# Minibinder variants against a DUF2853 family protein

The target is a DUF2853 family protein from Alphaproteobacteria.

Target sequence: MEKYIADLKEKVGEARPDMALLEGAVKACGPSIYKSDSATVAASSKDEMARIKKTFIAKKLGVTDEAKADAALAEAIEKYGRSVRAKHRPVVYYLVAKALRKGSVLK

Starting binder: SRKTRRAVARKWNRLSPREQQELLEEVAEMMEDYFPVDRRFFFRVARESRDLEEALREFFRREEYEPGAAEFEFADIVSR

A model of the two together, with the target as the first chain:
């Protein structure tokens, strides 16, 4: 939890992270956060982006519009910072939910 | 949760081999909502295990997940 808060403050620039939303994002990631190669999101991986769109954006957030999903992912990656190599999955999910204005679904 | 694990064990022992395989497929599908799952490997581990709880614990251990992964709640499957 502390490393996600640190990234939101220091890399995203969110001085006061929404803790309820972050907890919901962690829950939405499930067991993936317990293995190093699945705990982070590879922004350049088409397979990873497709999986997030299917299993999180569509299934959890209810957003099936691919253009909206692509835009939300692009916005999340941009806010995190392209130079950040280790993008934590819960932080990406947090930012995507905010971009889609679906934070209430995770709370 | 110890209670959920006991309920899973009791239900598992009452299932036929076919019903057990159907449950494993349902669990694999649920896990695939979160991460890629090697279904053949998962089913092999389950056949070596006494019940679904042991199968999940061993699966995550062999897939090199950190401690805590097996505590993820698949309770929805038990309650159905």
């Amino acid at each position: 939890m502390e490393k996600y808060i640190a990234d939101l403050k220091e890399k995203v620039g969110e001085a006061r992270p929404d803790m309820a939303l972050l907890e919901g994002a962690v829950k939405a990631c499930g067991p993936s956060i317990y293995k190093s190669d699945s705990a982070t999101v590879a922004a350049s991986s088409k397979d990873e982006m497709a999986r997030i769109k299917k299993t999180f954006i569509a299934k959890k957030l209810g957003v099936t519009d691919e253009a909206k999903a692509d835009a939300a992912l692009a916005e999340a990656i941009e806010k995190y910072g392209r130079s950040v190599r280790a993008k934590h999955r819960p932080v990406v999910y947090y930012l995507v939910a905010k971009a889609l204005r679906k934070g209430s679904v995770l709370k | 949760s110890r209670k959920t694990r006991r309920a899973v064990a009791r239900k598992w022992n009452r299932l036929s081999p076919r019903e057990q395989q159907e449950l494993l497929e349902e669990v694999a599908e649920m896990m695939e909502d979160y991460f890629p799952v090697d279904r053949r490997f998962f089913f092999r581990v389950a056949r070596e295990s006494r019940d679904l709880e042991e199968a999940l614990r061993e699966f995550f251990r062999r897939e090199e997940y950190e401690p805590g992964a097996a505590e993820f709640e698949f309770a929805d499957i038990v309650s159905r």

All structures and binding effects described here are computed predictions, and none has been measured.

## Binder helix 2 and the stretch from helix 4 to helix 5

Each variant is compared with the template, meaning the best design so far, which for now is the starting binder. D33K reverses the charge of Asp33 in binder helix 2. The template cannot be placed reliably on the target, so the partners of this aspartate are unknown.

When D33K is applied, contact with the target should weaken, and the template is kept. The variant has no dependable placement either. The target is rich in lysine and may prefer an acidic neighbour, but that is an inference from chemistry alone.

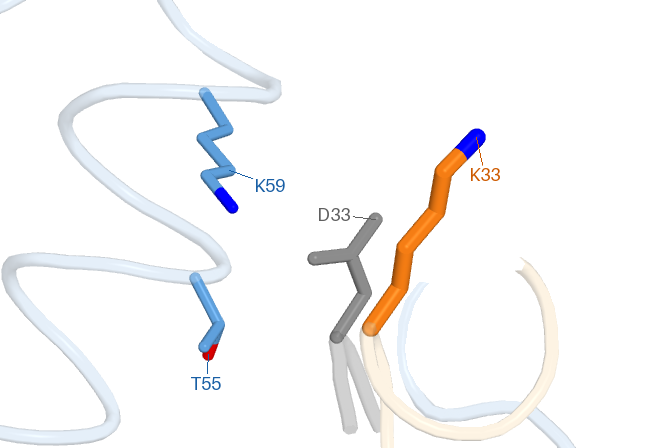
D33K is shown with target Thr55 and Lys59, with the old side chain in gray, the new one in orange and target residues in blue. Each close-up shows one of several predicted models, with close polar atoms joined by dashes; the text goes by what most predictions agree on, which may be fewer bonds.

G68Y+F72N changes binder helix 5, adding an aromatic ring at Gly68 and trading the ring of Phe72 for a small amide. Neither original residue has contacts that can be assigned.

In terms of binding the target, the pair presumably makes the binder inferior to the template, and it is dropped. Its position remains uncertain. Crowding by Tyr68 and loss of hydrophobic surface at position 72 are both plausible, and this variant cannot separate them.

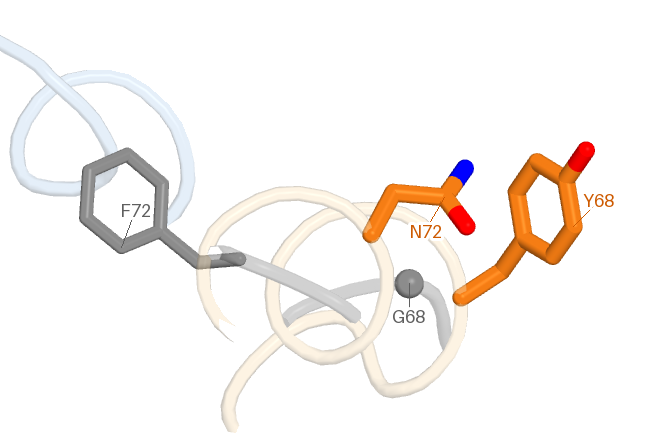
G68Y+F72N is shown with the old binder laid onto the new pose, and no target residue is near enough to draw.

E66N replaces Glu66, in the binder loop between helices 4 and 5, with a shorter, neutral residue. What the glutamate touches is unresolved.

The mutation appears to impair predicted binding, so Glu66 stays. Asparagine might alter the loop's preferred shape, but there are no trustworthy contacts to explain the result.

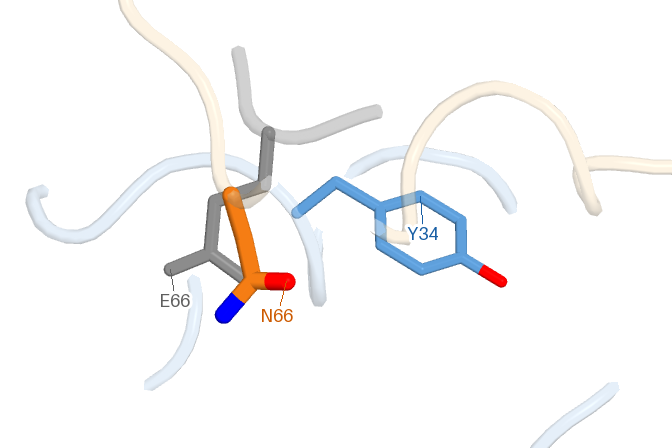
Binder mutation E66N is shown with target Tyr34.

Next door, Y65E exchanges the ring of binder Tyr65, whose partners are also undefined, for a flexible acidic side chain.

Here's what Y65E does to this binder: it lowers predicted affinity, so it is set aside. The complex is still poorly defined. Losing a broad packing surface is a reasonable guess at the cause.

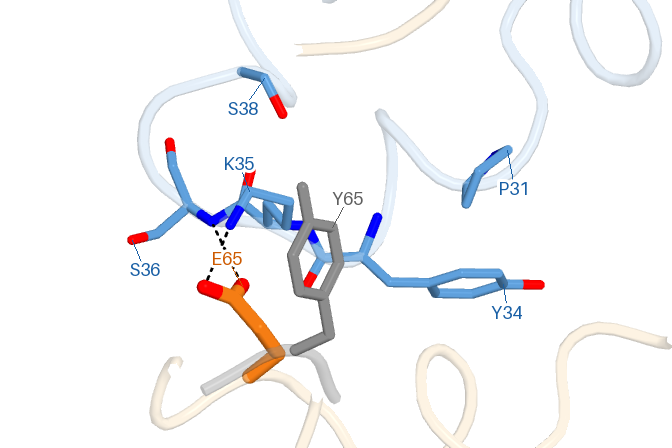
Y65E is shown with target Pro31, Tyr34, Lys35, Ser36 and Ser38.

E63R turns a negative charge into a positive one in binder helix 4. Glu63 has no assignable contacts in this template.

With E63R applied, contact with the target should persist about unchanged, and the template stays. Arg63 cannot be located against the target with any certainty. Charge here seems to matter little, at least in this background.

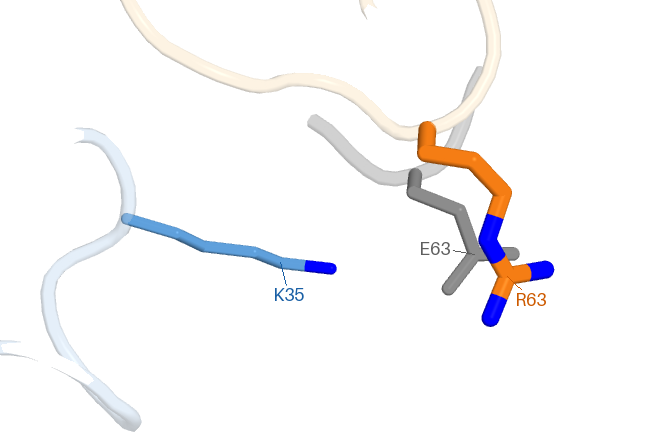
E63R is shown with target Lys35.

P67M replaces the rigid proline at the start of binder helix 5 with a flexible methionine. Whether Pro67 meets the target is unclear.

As a binding partner, this variant is presumably inferior to the template, and Pro67 is retained. No clear binding arrangement emerges. Proline often suits the first turn of a helix, so its removal may loosen the junction with the loop.

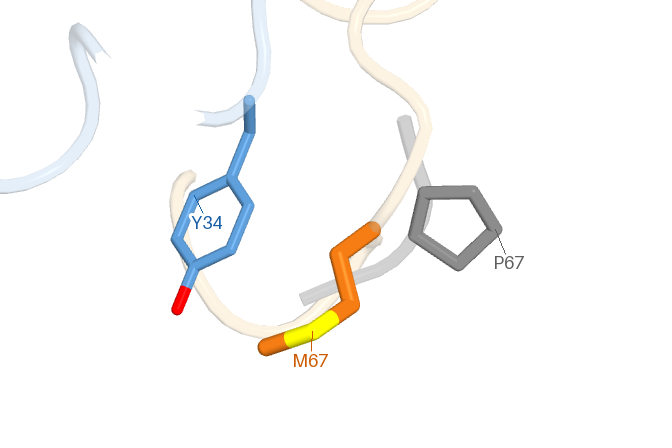
P67M is shown with target Tyr34.

Y65W returns to binder Tyr65, still without known partners, and substitutes the larger indole ring of tryptophan.

Y65W appears to impair binding in the prediction and is discarded. The placement is again unreliable. Since both glutamate and tryptophan fall short, the position may need something of tyrosine's size and shape.

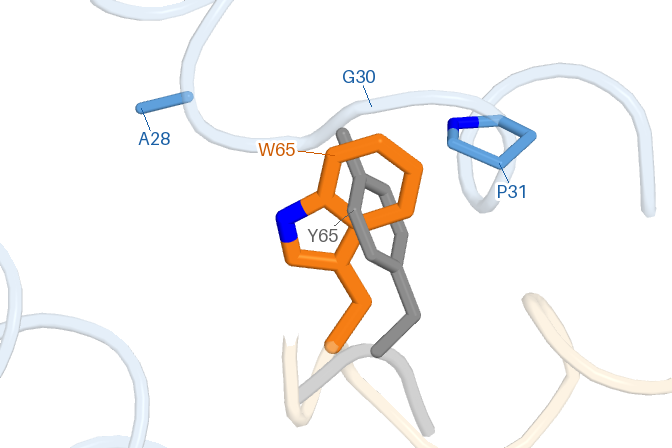
Y65W is shown with target Ala28, Gly30 and Pro31, with the old binder laid onto the new pose.

## The loops after binder helices 2 and 4

F35I swaps a flat aromatic ring for a smaller, branched aliphatic side chain in the loop after binder helix 2. The contacts of Phe35 cannot be read from the template.

Here's what F35I does: it raises predicted affinity by a large margin, and the variant becomes the template. The binder now takes a well-defined position, with Ile35 resting against target Pro31 and Ser32. Isoleucine probably fits this helical surface more easily than phenylalanine, and its branching close to the backbone may also steady the loop.

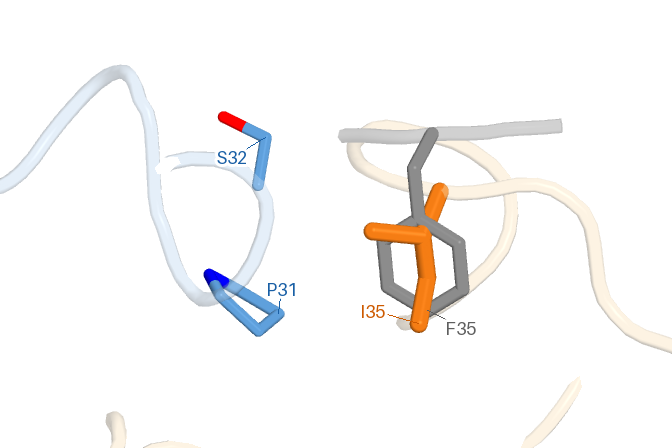
F35I is shown with target Pro31 and Ser32.

E64G removes the side chain of binder Glu64, which lies in the loop after helix 4 and only grazes target Lys35.

When E64G is applied, contact with the target should strengthen, so it joins F35I in the template. Gly64 makes just marginal contact with target Tyr34 and Lys35. Elsewhere, binder Tyr34 loses its hydrogen bond and packing with target Lys60, and binder Arg80 comes near that same positive charge. These changes do not explain a gain. Glycine may instead allow a backbone turn that seats the loop more comfortably.

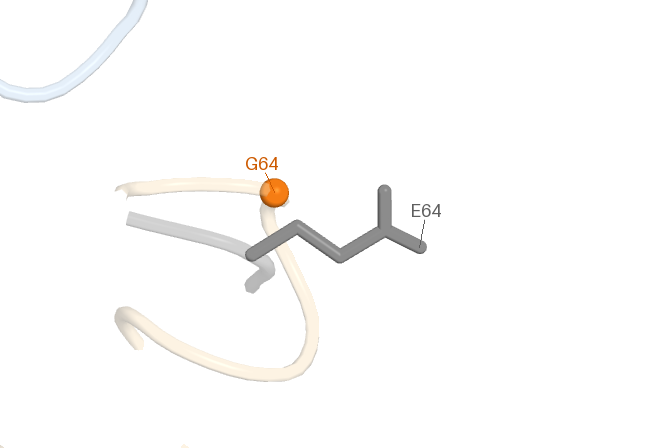
E64G is shown with no target residue close enough to be drawn.

E66A trims binder Glu66 to a methyl group. In the current template, Glu66 lies against target Tyr34, and their backbones share a hydrogen bond.

For binding the target, E66A presumably leaves the binder on par with the template, and it is not adopted. Ala66 preserves both the packing and the hydrogen bond, which suggests that the carboxylate is dispensable. The earlier setback with asparagine, in a different background, may therefore reflect backbone preference more than lost charge.

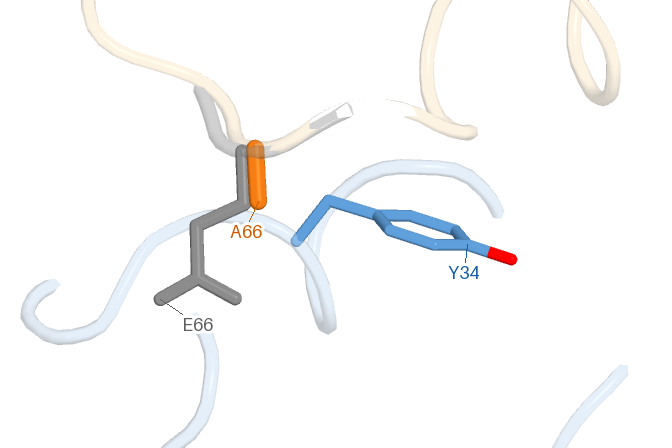
Binder mutation E66A is shown with target Tyr34.

E66P puts proline at the same position, where binder Glu66 meets target Tyr34 through packing and the backbone hydrogen bond.

E66P appears to impair predicted binding severely, and the template stands. The binder no longer has a reliable position on the target. Proline lacks an amide hydrogen and restricts backbone angles, so it probably disrupts the hydrogen bond or the loop shape that supports it, both of which alanine can maintain.

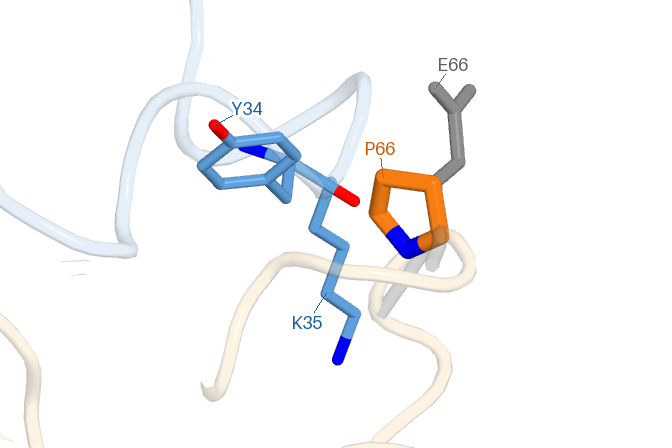
E66P is shown with target Tyr34 and Lys35, with the variant laid onto the template's pose.

## The surface around target Pro31

E73M replaces an acid in binder helix 5 with a nonpolar side chain of similar length. Glu73 only brushes target Pro31.

Here's the expected effect of E73M: it raises affinity, and the mutation enters the template. Met73 now packs against Pro31. The proline ring offers a hydrocarbon surface and no partner for a charge, which is probably why a pliable, greasy side chain suits it.

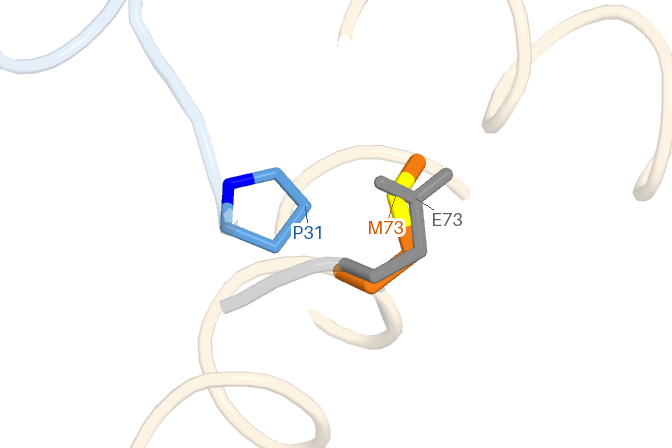
E73M is shown with target Pro31.

I35S places a small polar residue where binder Ile35 covers target Pro31 and Ser32.

With I35S in place, contact with the target should weaken, so isoleucine stays. Ser35 makes no persistent contact, and a new backbone hydrogen bond between binder Asp33 and target Thr55 apparently fails to compensate. Taken with phenylalanine, this points to a preference for a medium-sized hydrophobic residue, large enough to reach the surface and compact enough to fit.

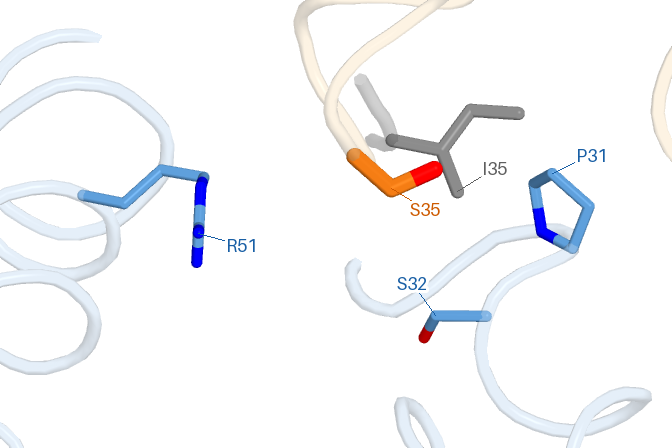
I35S is shown with target Pro31, Ser32 and Arg51.

K3E+F60I combines a charge reversal in binder helix 1 with a smaller hydrophobic residue in helix 4. Lys3 has no lasting contact with the target, while Phe60 leans on target Pro31.

In binding terms, the pair presumably makes the binder superior to the template, and both mutations are carried forward. Neither Glu3 nor Ile60 touches the target consistently. Packing is also lost between binder Tyr34 and target Cys29, and between binder Tyr65 and target Tyr34, so the contacts leave the gain unexplained. A more favorable overall charge or altered helix packing could contribute, but neither mutation can be credited alone.

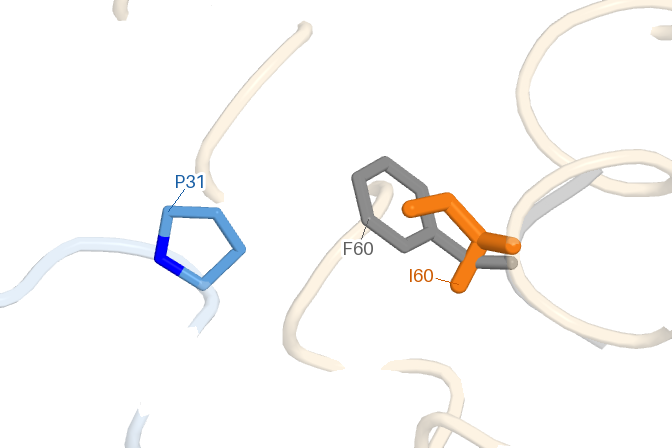
The F60I mutation is shown with target Pro31.

## The binder loop beside target Lys35

G64Q+Y65A adds a side chain at one binder loop position and shortens the next. Gly64 lightly touches target Tyr34 and Lys35, and Tyr65 packs against target Pro31 and Lys35.

The combination appears to impair modelled binding greatly and is rejected. Gln64 has no stable contact, and Ala65 keeps Lys35 but loses Pro31. The effects spread: binder Tyr34, Ile35 and Pro36 lose their packing with target Ala28, Pro31 and Arg51, respectively.

In exchange, binder Tyr34 gains packing with target Cys29 and a hydrogen bond to target Lys60, while binder Glu63 forms a salt bridge with target Lys35. The interface seems to shift, with the new contacts failing to repay the lost packing. Either mutation, or both, could be responsible.

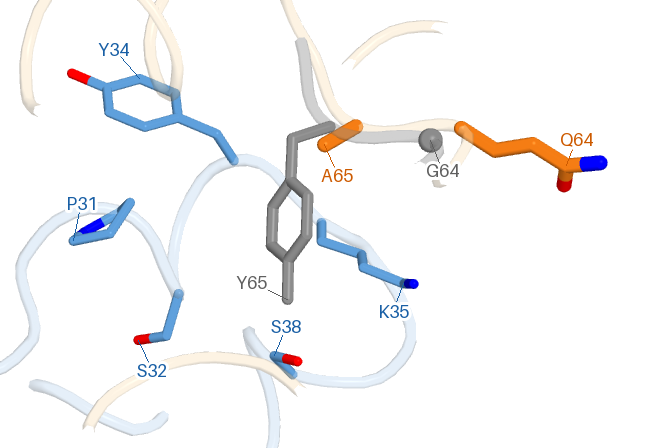
G64Q+Y65A is shown with target Pro31, Ser32, Tyr34, Lys35 and Ser38.

G64W leaves binder Tyr65 intact and introduces tryptophan where Gly64 skims target Tyr34 and Lys35.

Here's what G64W does to this binder: it sharply lowers predicted affinity, and glycine is kept. Trp64 makes the same faint contacts, so these do not account for the drop. Glycine also outperforms glutamate here, and the variant containing glutamine fares poorly, all consistent with a loop that needs glycine's backbone freedom.

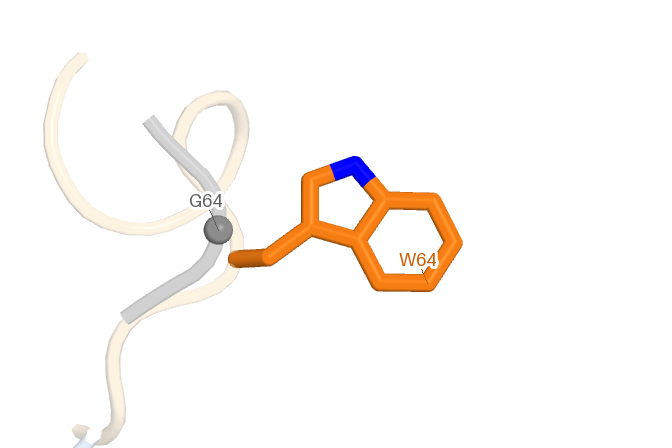
G64W is shown without target residues, as none lies near enough to draw.

## The interface as a whole

The best design overall carries K3E+F35I+F60I+E64G+E73M. It is predicted to bind far better than the starting binder, with a confidently modelled interface.

Final binder: SRETRRAVARKWNRLSPREQQELLEEVAEMMEDYIPVDRRFFFRVARESRDLEEALREFIRREGYEPGAAEFMFADIVSR

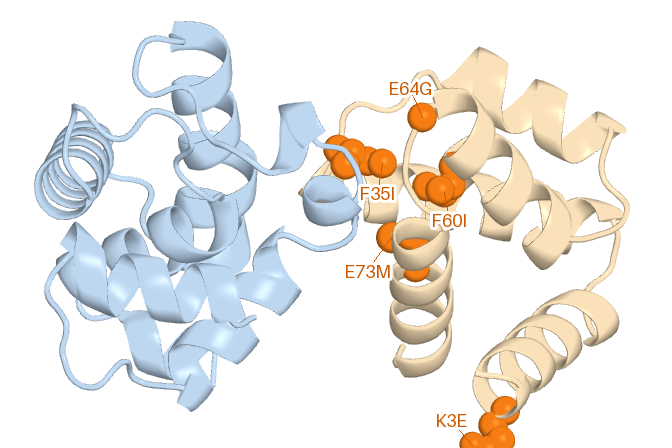
The whole final complex is shown with the target in pale blue, the binder in pale orange and the side chains that differ from the start as orange spheres.

The predictions favor a binder that surrounds target Pro31 with nonpolar surface, supplied here by binder Tyr34, Ile35, Tyr65, Ala69, Phe72 and Met73. Binder Tyr34 extends this patch to target Ala28 and Gly30, and Phe72 to target Lys27 and Gly30. Position 35 does best with a compact, branched hydrophobic residue, position 73 with a flexible nonpolar one, and position 65 with tyrosine.

Around that patch, the modelled hydrogen bonds involve the backbone. They link binder Glu32 and Ile35 to target Arg51, which also meets binder Pro36, and they link binder Glu63 to target Lys35 and binder Glu66 to target Tyr34. Binder Asp33 forms a salt bridge with target Lys59, which may explain the preference for an acid over lysine there. The loop after helix 4 does best with glycine at 64 and accepts glutamate or alanine at 66.

The predictions argue against phenylalanine or serine at binder position 35, bulk at 64, glutamate or tryptophan at 65, asparagine and especially proline at 66, and methionine in place of Pro67. Overall, they favor close hydrophobic packing around target Pro31, supported by loops that can keep their backbone hydrogen bonds.